Target, a DUF3791 domain-containing protein from Bacteroidales: METAVQQFIIFCLESYKTSKGISGAEAWKDFEQFDVIPYLTEGFEVLHTQGQEYIIADINDYIHHKQQIK

Starting nanobody: QVQLVESGGGLVQAGGSLRLACIASGRTSGIYATAWFRQAPGKEREFVAAIKRVSGITYYGESVKGRFTISRDNAKNTVYLQMNRLKPEDTAVYFCAAADRFGPNQDDESNYDFWGQGTQVTVSS

Predicted structure:
Amino acid sequence: METAVQQFIIFCLESYKTSKGISGAEAWKDFEQFDVIPYLTEGFEVLHTQGQEYIIADINDYIHHKQQIK
Amino acid sequence: QVQLVESGGGLVQAGGSLRLACIASGRTSGIYATAWFRQAPGKEREFVAAIKRVSGITYYGESVKGRFTISRDNAKNTVYLQMNRLKPEDTAVYFCAAADRFGPNQDDESNYDFWGQGTQVTVSS
Repeated sequence: METAVQQFIIFCLESYKTSKGISGAEAWKDFEQFDVIPYLTEGFEVLHTQGQEYIIADINDYIHHKQQIK
Repeated sequence: QVQLVESGGGLVQAGGSLRLACIASGRTSGIYATAWFRQAPGKEREFVAAIKRVSGITYYGESVKGRFTISRDNAKNTVYLQMNRLKPEDTAVYFCAAADRFGPNQDDESNYDFWGQGTQVTVSS
């Protein structure tokens, strides 16, 4: 059985993949490169209650922020 | 289900500094973002700054960028607004607001469902 956090991360990855129209490998590379897994884990309590469109937008915003602080 | 209380307002001379605090109570773990807005007499409410609770990402209105700093202390459920180099045009009632979900524009007051009562900041010349 998966934990609720693991299930949430999988949902976020699949939602992100579908929204971008990219492969699973490409979506995973983005999540790895920008440390999205730790972010989703730390933010689980507030993020897992959000609708799919909001989660995708939040992840994109987070990635954009990480790109700006190189 | 979230209550917000502002503090730290007052009268200050131009060029001075003030630090506002917004203390949250209730279901604070559901807060996604906290923002400050301000409203001067006869004007529409203006976005000042916002901070995301978990990531700490900050956003600023153009009129305050470089002078104001928003920060948070999640252990105390408190968000701060440090206001430096204050000008008479900063005179307003400052409102703390909280959102329990992502909104597309952090400066859009319709994204925030929970509001404090406001604290007066008056900057004399």

The site was a largely helical surface mixing hydrophobic and acidic side chains. In the starting complex, the binder's CDR1 placed Tyr32 against target Leu47 and Asp58. From CDR2, Lys52 formed salt bridges with target Asp58 and Asp61, while Val54, Ser55 and Ile57 lay along target Tyr39, Glu42, Gly43, Tyr62 and His65. CDR3 met the target's loop residue Gln50 and the helix carrying Tyr54 and Asp58. Residues are numbered sequentially along each chain, not by an antibody scheme.

All structures and effects described here were predicted, and none rests on a binding measurement. Each variant was made from, and compared with, the best design up to that point, called the incumbent.

F102I, in CDR3, made predicted binding much stronger. Phe102 had rested on target Ala57, Asp58 and Asp61, whereas Ile102 lay against target Leu47, Gln50, Tyr54, Ile55 and Asp58, keeping the backbone hydrogen bond to Gln50. The compact, branched side chain probably fitted a hydrophobic patch that the flat ring had not engaged. Binder Arg27 also gained packing on target Glu45, while hydrogen bonds from binder Tyr59 to target Asp61 and from the binder's Asp100 backbone to target Gln50 were lost. This variant became the incumbent.

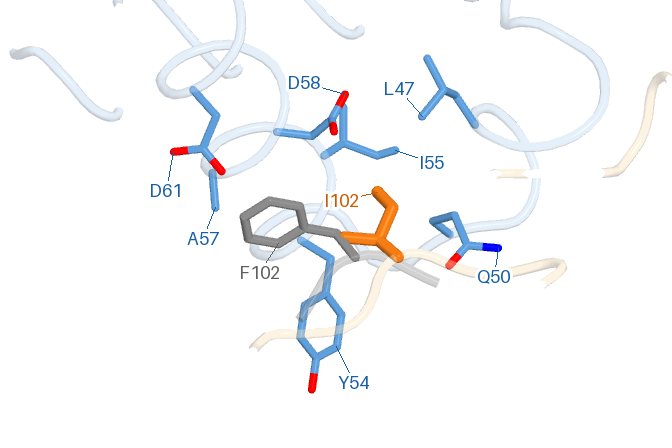
F102I, with the old side chain in gray, the new one in orange, and target residues including Leu47, Tyr54, Ile55 and Asp58 in blue. Throughout, dashed lines are the polar contacts of just the one model drawn; a bond that most other predictions lack is treated as absent in the text.

The CDR1 variant I31M/Y32N was a far poorer predicted binder. Tyr32 had covered target Val46, Leu47 and Asp58 and hydrogen-bonded to Asp58, but Asn32 only grazed Val46 and Gln50. Met31 lost the faint contact of Ile31 with target Val46. The pose shifted, bringing binder Val54 onto target Val46 and Leu47 and parting binder Arg27 from target Glu45. Loss of the aromatic ring was a plausible cause, although the edits were not separated.

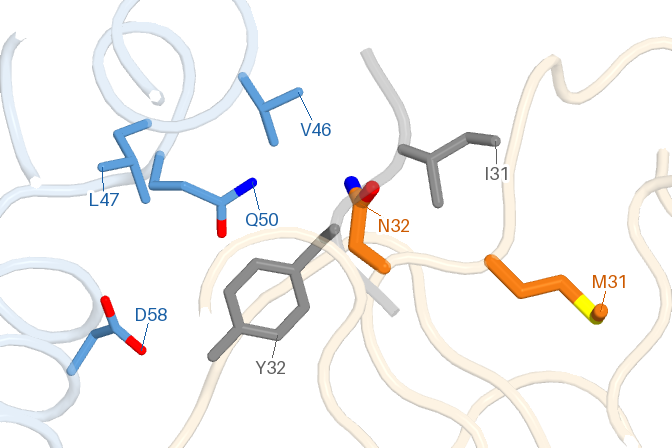
I31M/Y32N with target Val46, Leu47, Gln50 and Asp58.

Y32W/D100E underperformed in silico by a wide margin. Trp32 still covered target Val46, Leu47 and Asp58, but without the tyrosine hydroxyl it made no hydrogen bond to Asp58. In CDR3, Glu100 stayed as marginal to target Val46 and Gln50 as Asp100 had been. Binder Ile102 also lost touch with target Ile55. This variant alone could not apportion the cost between its edits.

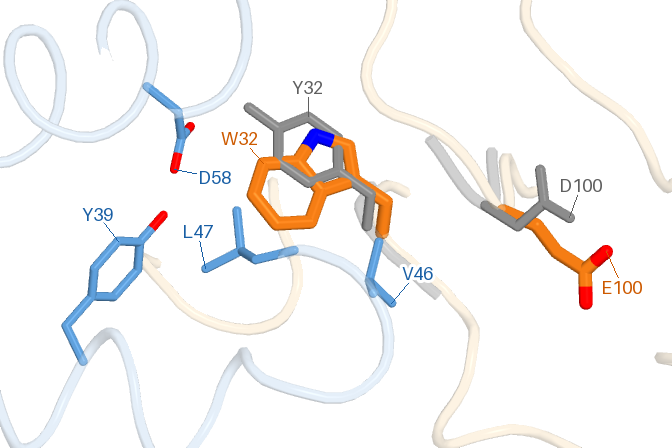
Y32W/D100E with target Tyr39, Val46, Leu47 and Asp58.

S55Q, in CDR2, was predicted to weaken binding greatly. Like serine, Gln55 lay against target Tyr39 and Tyr62, and it added a hydrogen bond to Tyr62. Elsewhere, however, binder Tyr32 came off target Leu47 and binder Ile102 came off target Ile55. The longer side chain may have been accommodated at the expense of the fit across the interface.

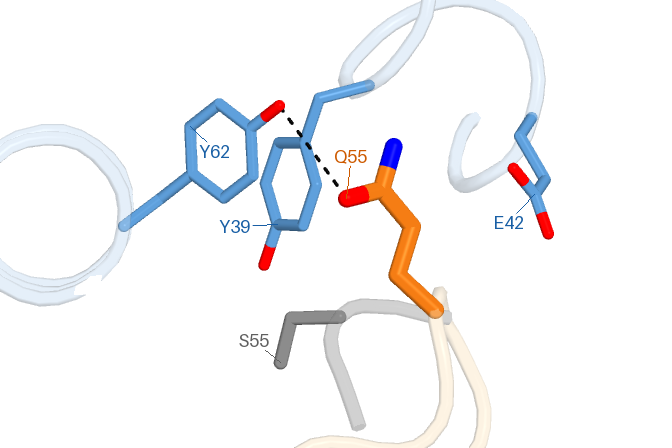
S55Q with target Tyr39, Glu42 and Tyr62.

With V54R, also in CDR2, predicted affinity was much lower. Val54 had contacted target Tyr39 and Glu42. Arg54 left Tyr39, lay along Glu42 and Gly43, and hydrogen-bonded to the Glu42 backbone without forming a salt bridge. A flexible, charged side chain was apparently a poor exchange for a small nonpolar one beside the aromatic ring.

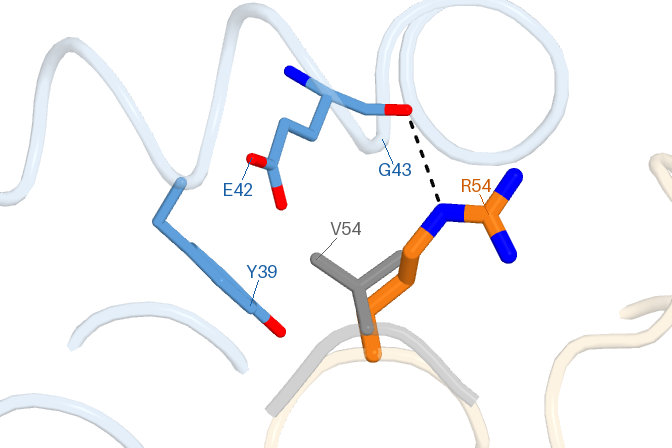
V54R with target Tyr39, Glu42 and Gly43.

I102M gave a much poorer predicted binder. Met102 touched the same target residues as isoleucine, Leu47, Gln50, Tyr54, Ile55 and Asp58, and retained the backbone hydrogen bond, so the contacts did not explain the result. Methionine is unbranched and more flexible, and may have filled the space less snugly or at a greater entropic cost.

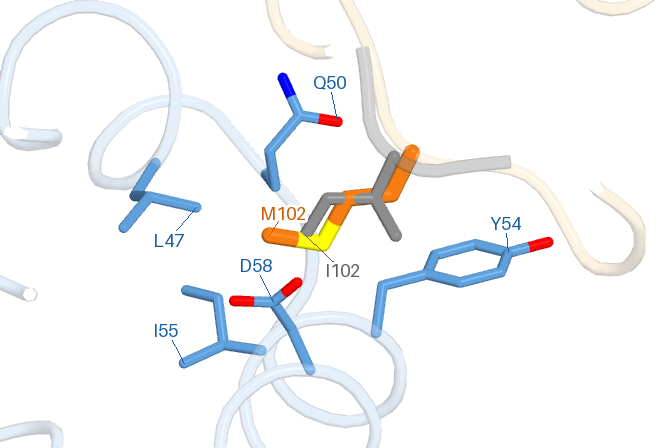
I102M with target Leu47, Gln50, Tyr54, Ile55 and Asp58.

For I57H/I102K, predicted binding was far weaker. No reliable pose emerged, so the new contacts could not be assigned. Binder Ile57 had rested on target His65, and binder Ile102 on the patch around target Leu47 and Ile55. A charged amine would be costly to bury in that patch, but the histidine may also have contributed.

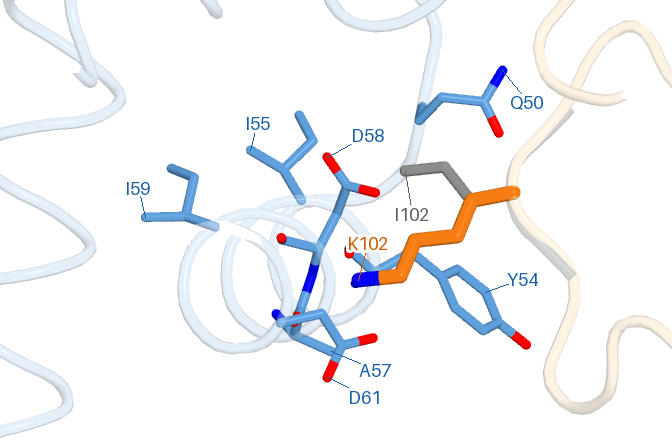
I102K, with the variant laid onto the earlier design's pose, near target Gln50, Tyr54, Ile55, Asp58 and Asp61.

Y32W on its own underperformed in silico. The indole again kept the packing on target Val46, Leu47 and Asp58 while giving up the hydrogen bond to Asp58. Binder Lys52 lost its salt bridge to target Asp61, and binder Ile102 its contact with target Ile55. Aromatic bulk thus seemed an incomplete substitute for tyrosine. The penalty was smaller than for Y32W/D100E, suggesting that Glu100 had added a cost in that pairing.

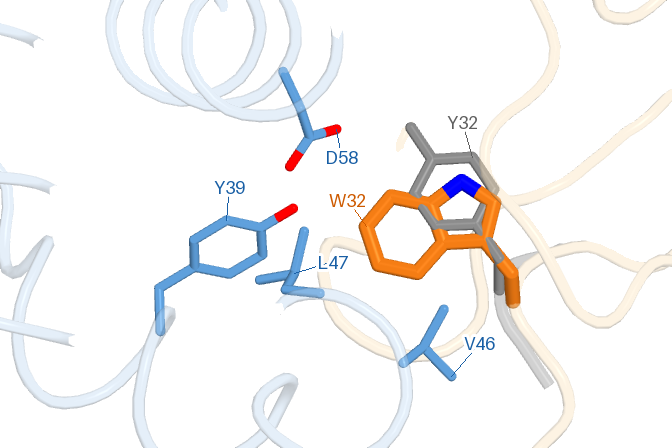
Y32W with target Tyr39, Val46, Leu47 and Asp58.

R27Y, in CDR1, left predicted affinity about unchanged. Arg27 had lain against target Glu45 and formed a salt bridge with it, and Tyr27 offered a hydrogen bond instead. A neutral donor appeared to serve about as well as a charge here. The incumbent kept its arginine.

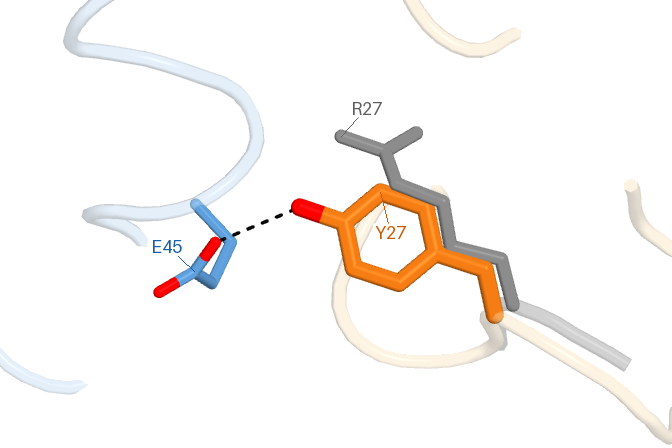
R27Y with target Glu45.

G30I, in the same loop, was predicted to strengthen binding. Ile30, like the glycine, only brushed target Glu45 and Val46, while binder Arg27 lost its packing on Glu45 and binder Tyr32 its packing on Val46. The contacts therefore offered no explanation. Replacing glycine with a branched residue restricts the backbone, which may have steadied CDR1. The edit joined F102I in the incumbent.

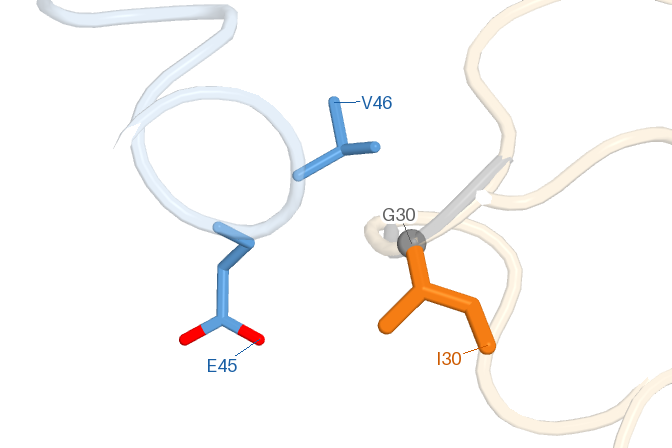
G30I with target Glu45 and Val46.

S55Q, repeated on this new background, was a poorer predicted binder. Gln55 preserved serine's contacts with target Tyr39 and Tyr62, and added hydrogen bonds to target Tyr39 and Asp58 as well as backbone-mediated ones with Asp58 and His65. For a second time, extra hydrogen bonding brought no benefit. Ordering and desolvating a long polar side chain may have cost more than the bonds returned.

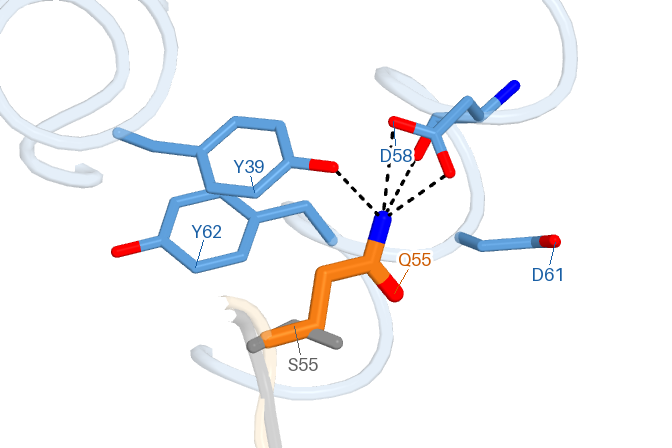
S55Q with target Tyr39, Asp58, Asp61 and Tyr62.

I31V made no appreciable difference to predicted binding. Both side chains at this CDR1 position only skimmed target Val46, so removing a methyl group probably sacrificed little buried surface. Ile31 was retained.

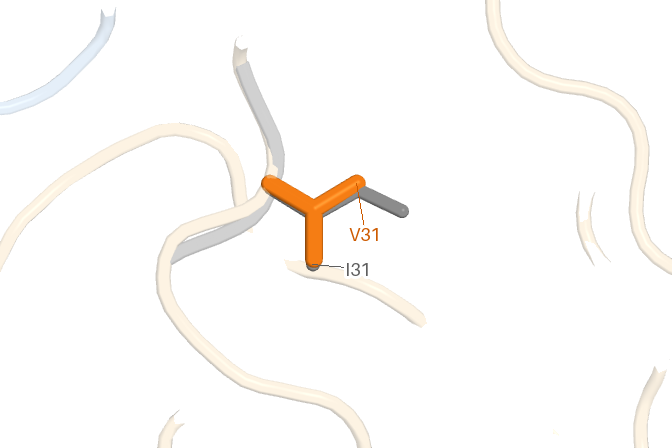
I31V, with no target residue close enough to be drawn.

After Y32L, predicted affinity was far lower, and the complex could not be placed with confidence. Tyr32 had combined packing on target Leu47 and Asp58 with a hydrogen bond to Asp58. Leucine is hydrophobic but shorter and has no donor. Together with the tryptophan result, this suggested that the site needed both the ring and the hydroxyl.

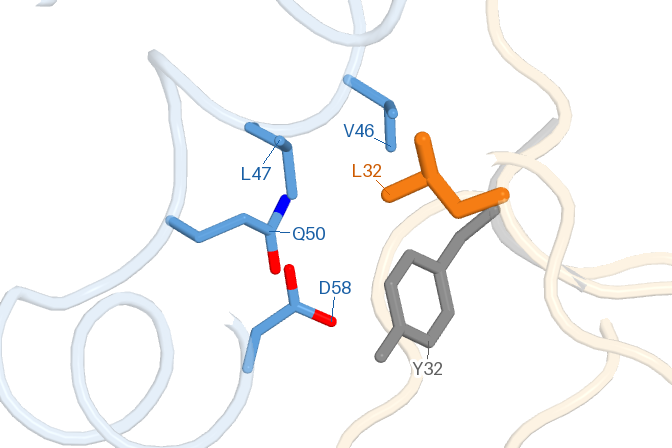
Y32L, with the variant laid onto the earlier design's pose, near target Val46, Leu47, Gln50 and Asp58.

The CDR3 variant D100N/P104L outperformed the incumbent in silico. Pro104 had made no persistent contact, whereas Leu104 settled against target Tyr54, and binder Tyr32 regained target Val46. Asn100 remained at the fringe of target Val46 and Gln50, but removed a negative charge from a binder facing an acidic surface. Either the new hydrophobic contact or the lost charge could have helped, and neither edit was tested alone. Both were carried forward.

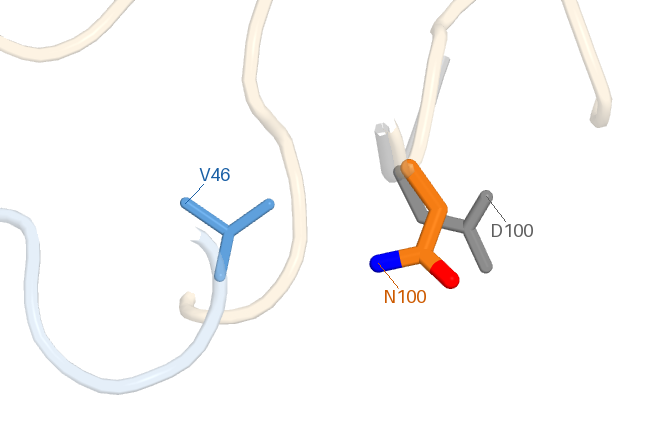
D100N with target Val46.

I102S/L104Y was predicted to weaken binding sharply. Ser102 kept the backbone hydrogen bond to target Gln50 and added another to that residue, but gave up isoleucine's packing on target Leu47, Gln50, Tyr54, Ile55 and Asp58. Tyr104 rested on target Tyr54 as leucine had. Uncovering the hydrophobic patch was the likelier cause, though the tyrosine could not be cleared of a part.

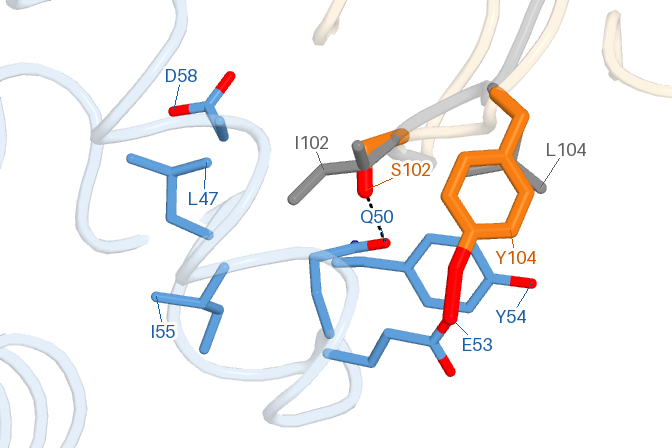
I102S/L104Y with target Leu47, Gln50, Tyr54, Ile55 and Asp58.

K52R, in CDR2, performed about as well as the incumbent in silico. Arginine reproduced lysine's salt bridges to target Asp58 and Asp61, suggesting that this acidic pair accepted a positive charge in either shape. Lys52 stayed.

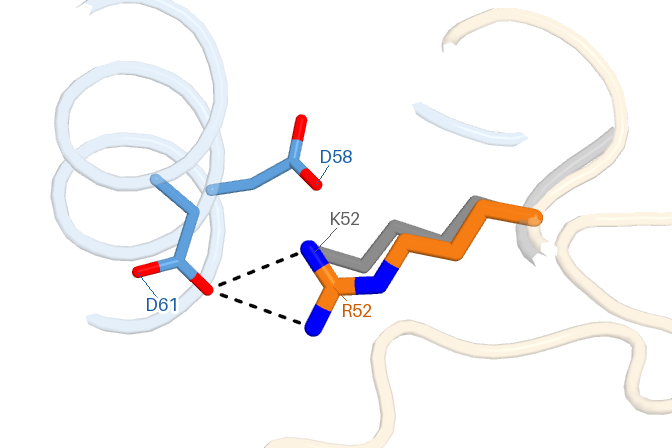
K52R with target Asp58 and Asp61.

With R101N, in CDR3, predicted binding was weaker. Arg101 and Asn101 each made only glancing contact with target Val46 and Gln50, so no lost interaction accounted for the change. Arginine may have supplied longer-range attraction to the acidic target or supported the conformation of its loop.

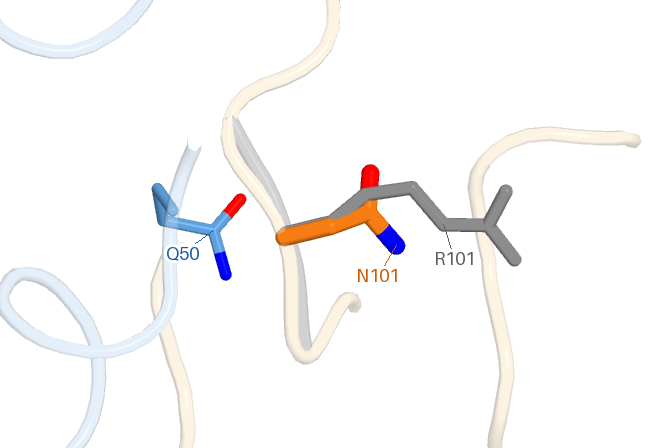
R101N with target Gln50.

S29V, in CDR1, produced a far poorer predicted binder. Ser29 had sat against target Glu45, and Val29 made no lasting contact with the target. New packing of binder Ile30 on target Val46 and a restored hydrogen bond from binder Tyr59 to target Asp61 did not compensate. A small polar residue probably suited the neighborhood of the carboxylate better than a branched nonpolar one.

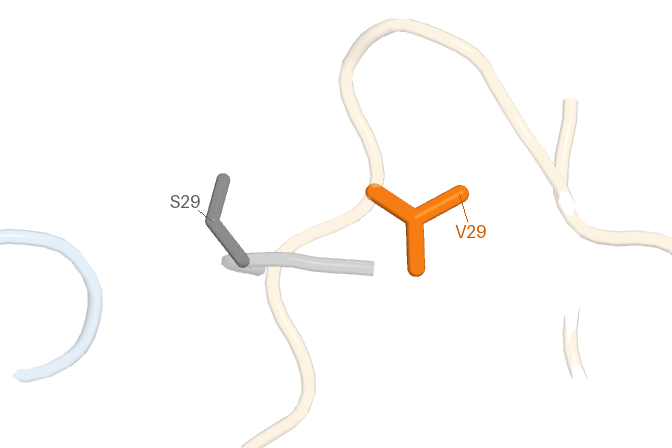
S29V, with the old binder laid onto the new pose and no target residue close enough to be drawn.

R27N/R101I lowered predicted affinity. Asn27 lost the salt bridge to target Glu45 and put nothing in its place, while Ile101 only brushed target Gln50, and binder Tyr32 came off target Val46. The edits were not separated, but each removed a positive charge, in keeping with the electrostatic reading of R101N.

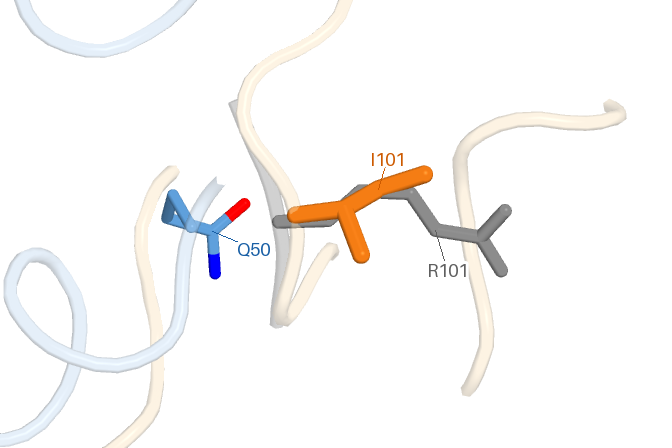
R101I with target Gln50.

The best design overall was G30I/D100N/F102I/P104L, a far better predicted binder than the starting nanobody, with a confidently modelled interface.

Its sequence was: QVQLVESGGGLVQAGGSLRLACIASGRTSIIYATAWFRQAPGKEREFVAAIKRVSGITYYGESVKGRFTISRDNAKNTVYLQMNRLKPEDTAVYFCAAANRIGLNQDDESNYDFWGQGTQVTVSS

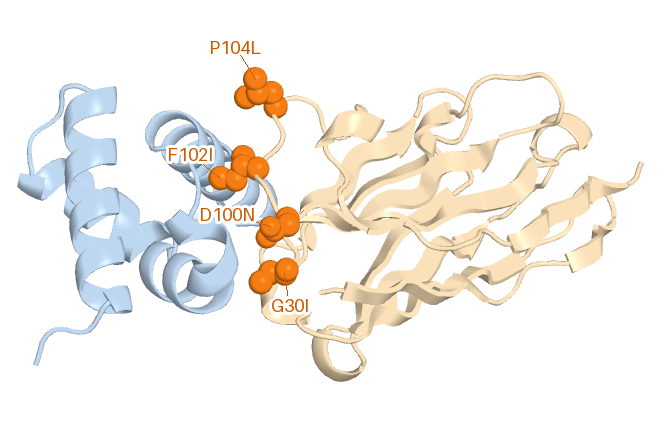
The final complex, with the target in pale blue, the binder in pale orange, and side chains that differ from the start as orange spheres.

Taken together, the predictions favored an interface carried by binder positions 102 and 32. At 102 they favored a compact, branched hydrophobe against target Leu47, Tyr54 and Ile55, with its backbone hydrogen-bonded to Gln50; isoleucine surpassed both phenylalanine and methionine. At 32 they favored tyrosine, whose ring covered target Leu47 while the side chain hydrogen-bonded to Asp58. Lysine or arginine served at binder position 52, opposite target Asp58 and Asp61, and arginine or tyrosine at 27, opposite target Glu45.

Around this core, the predictions favored small binder residues: serine at 29 beside target Glu45, and valine at 54 and serine at 55 beside target Tyr39. They also preferred isoleucine to glycine at binder position 30, arginine at 101, and Asn100 together with a Leu104 that reached target Tyr54. The changes to avoid were polar or charged residues at 102, replacement of Tyr32, valine at 29, loss of the arginine at 101, and long side chains at 54 or 55, even when they added hydrogen bonds.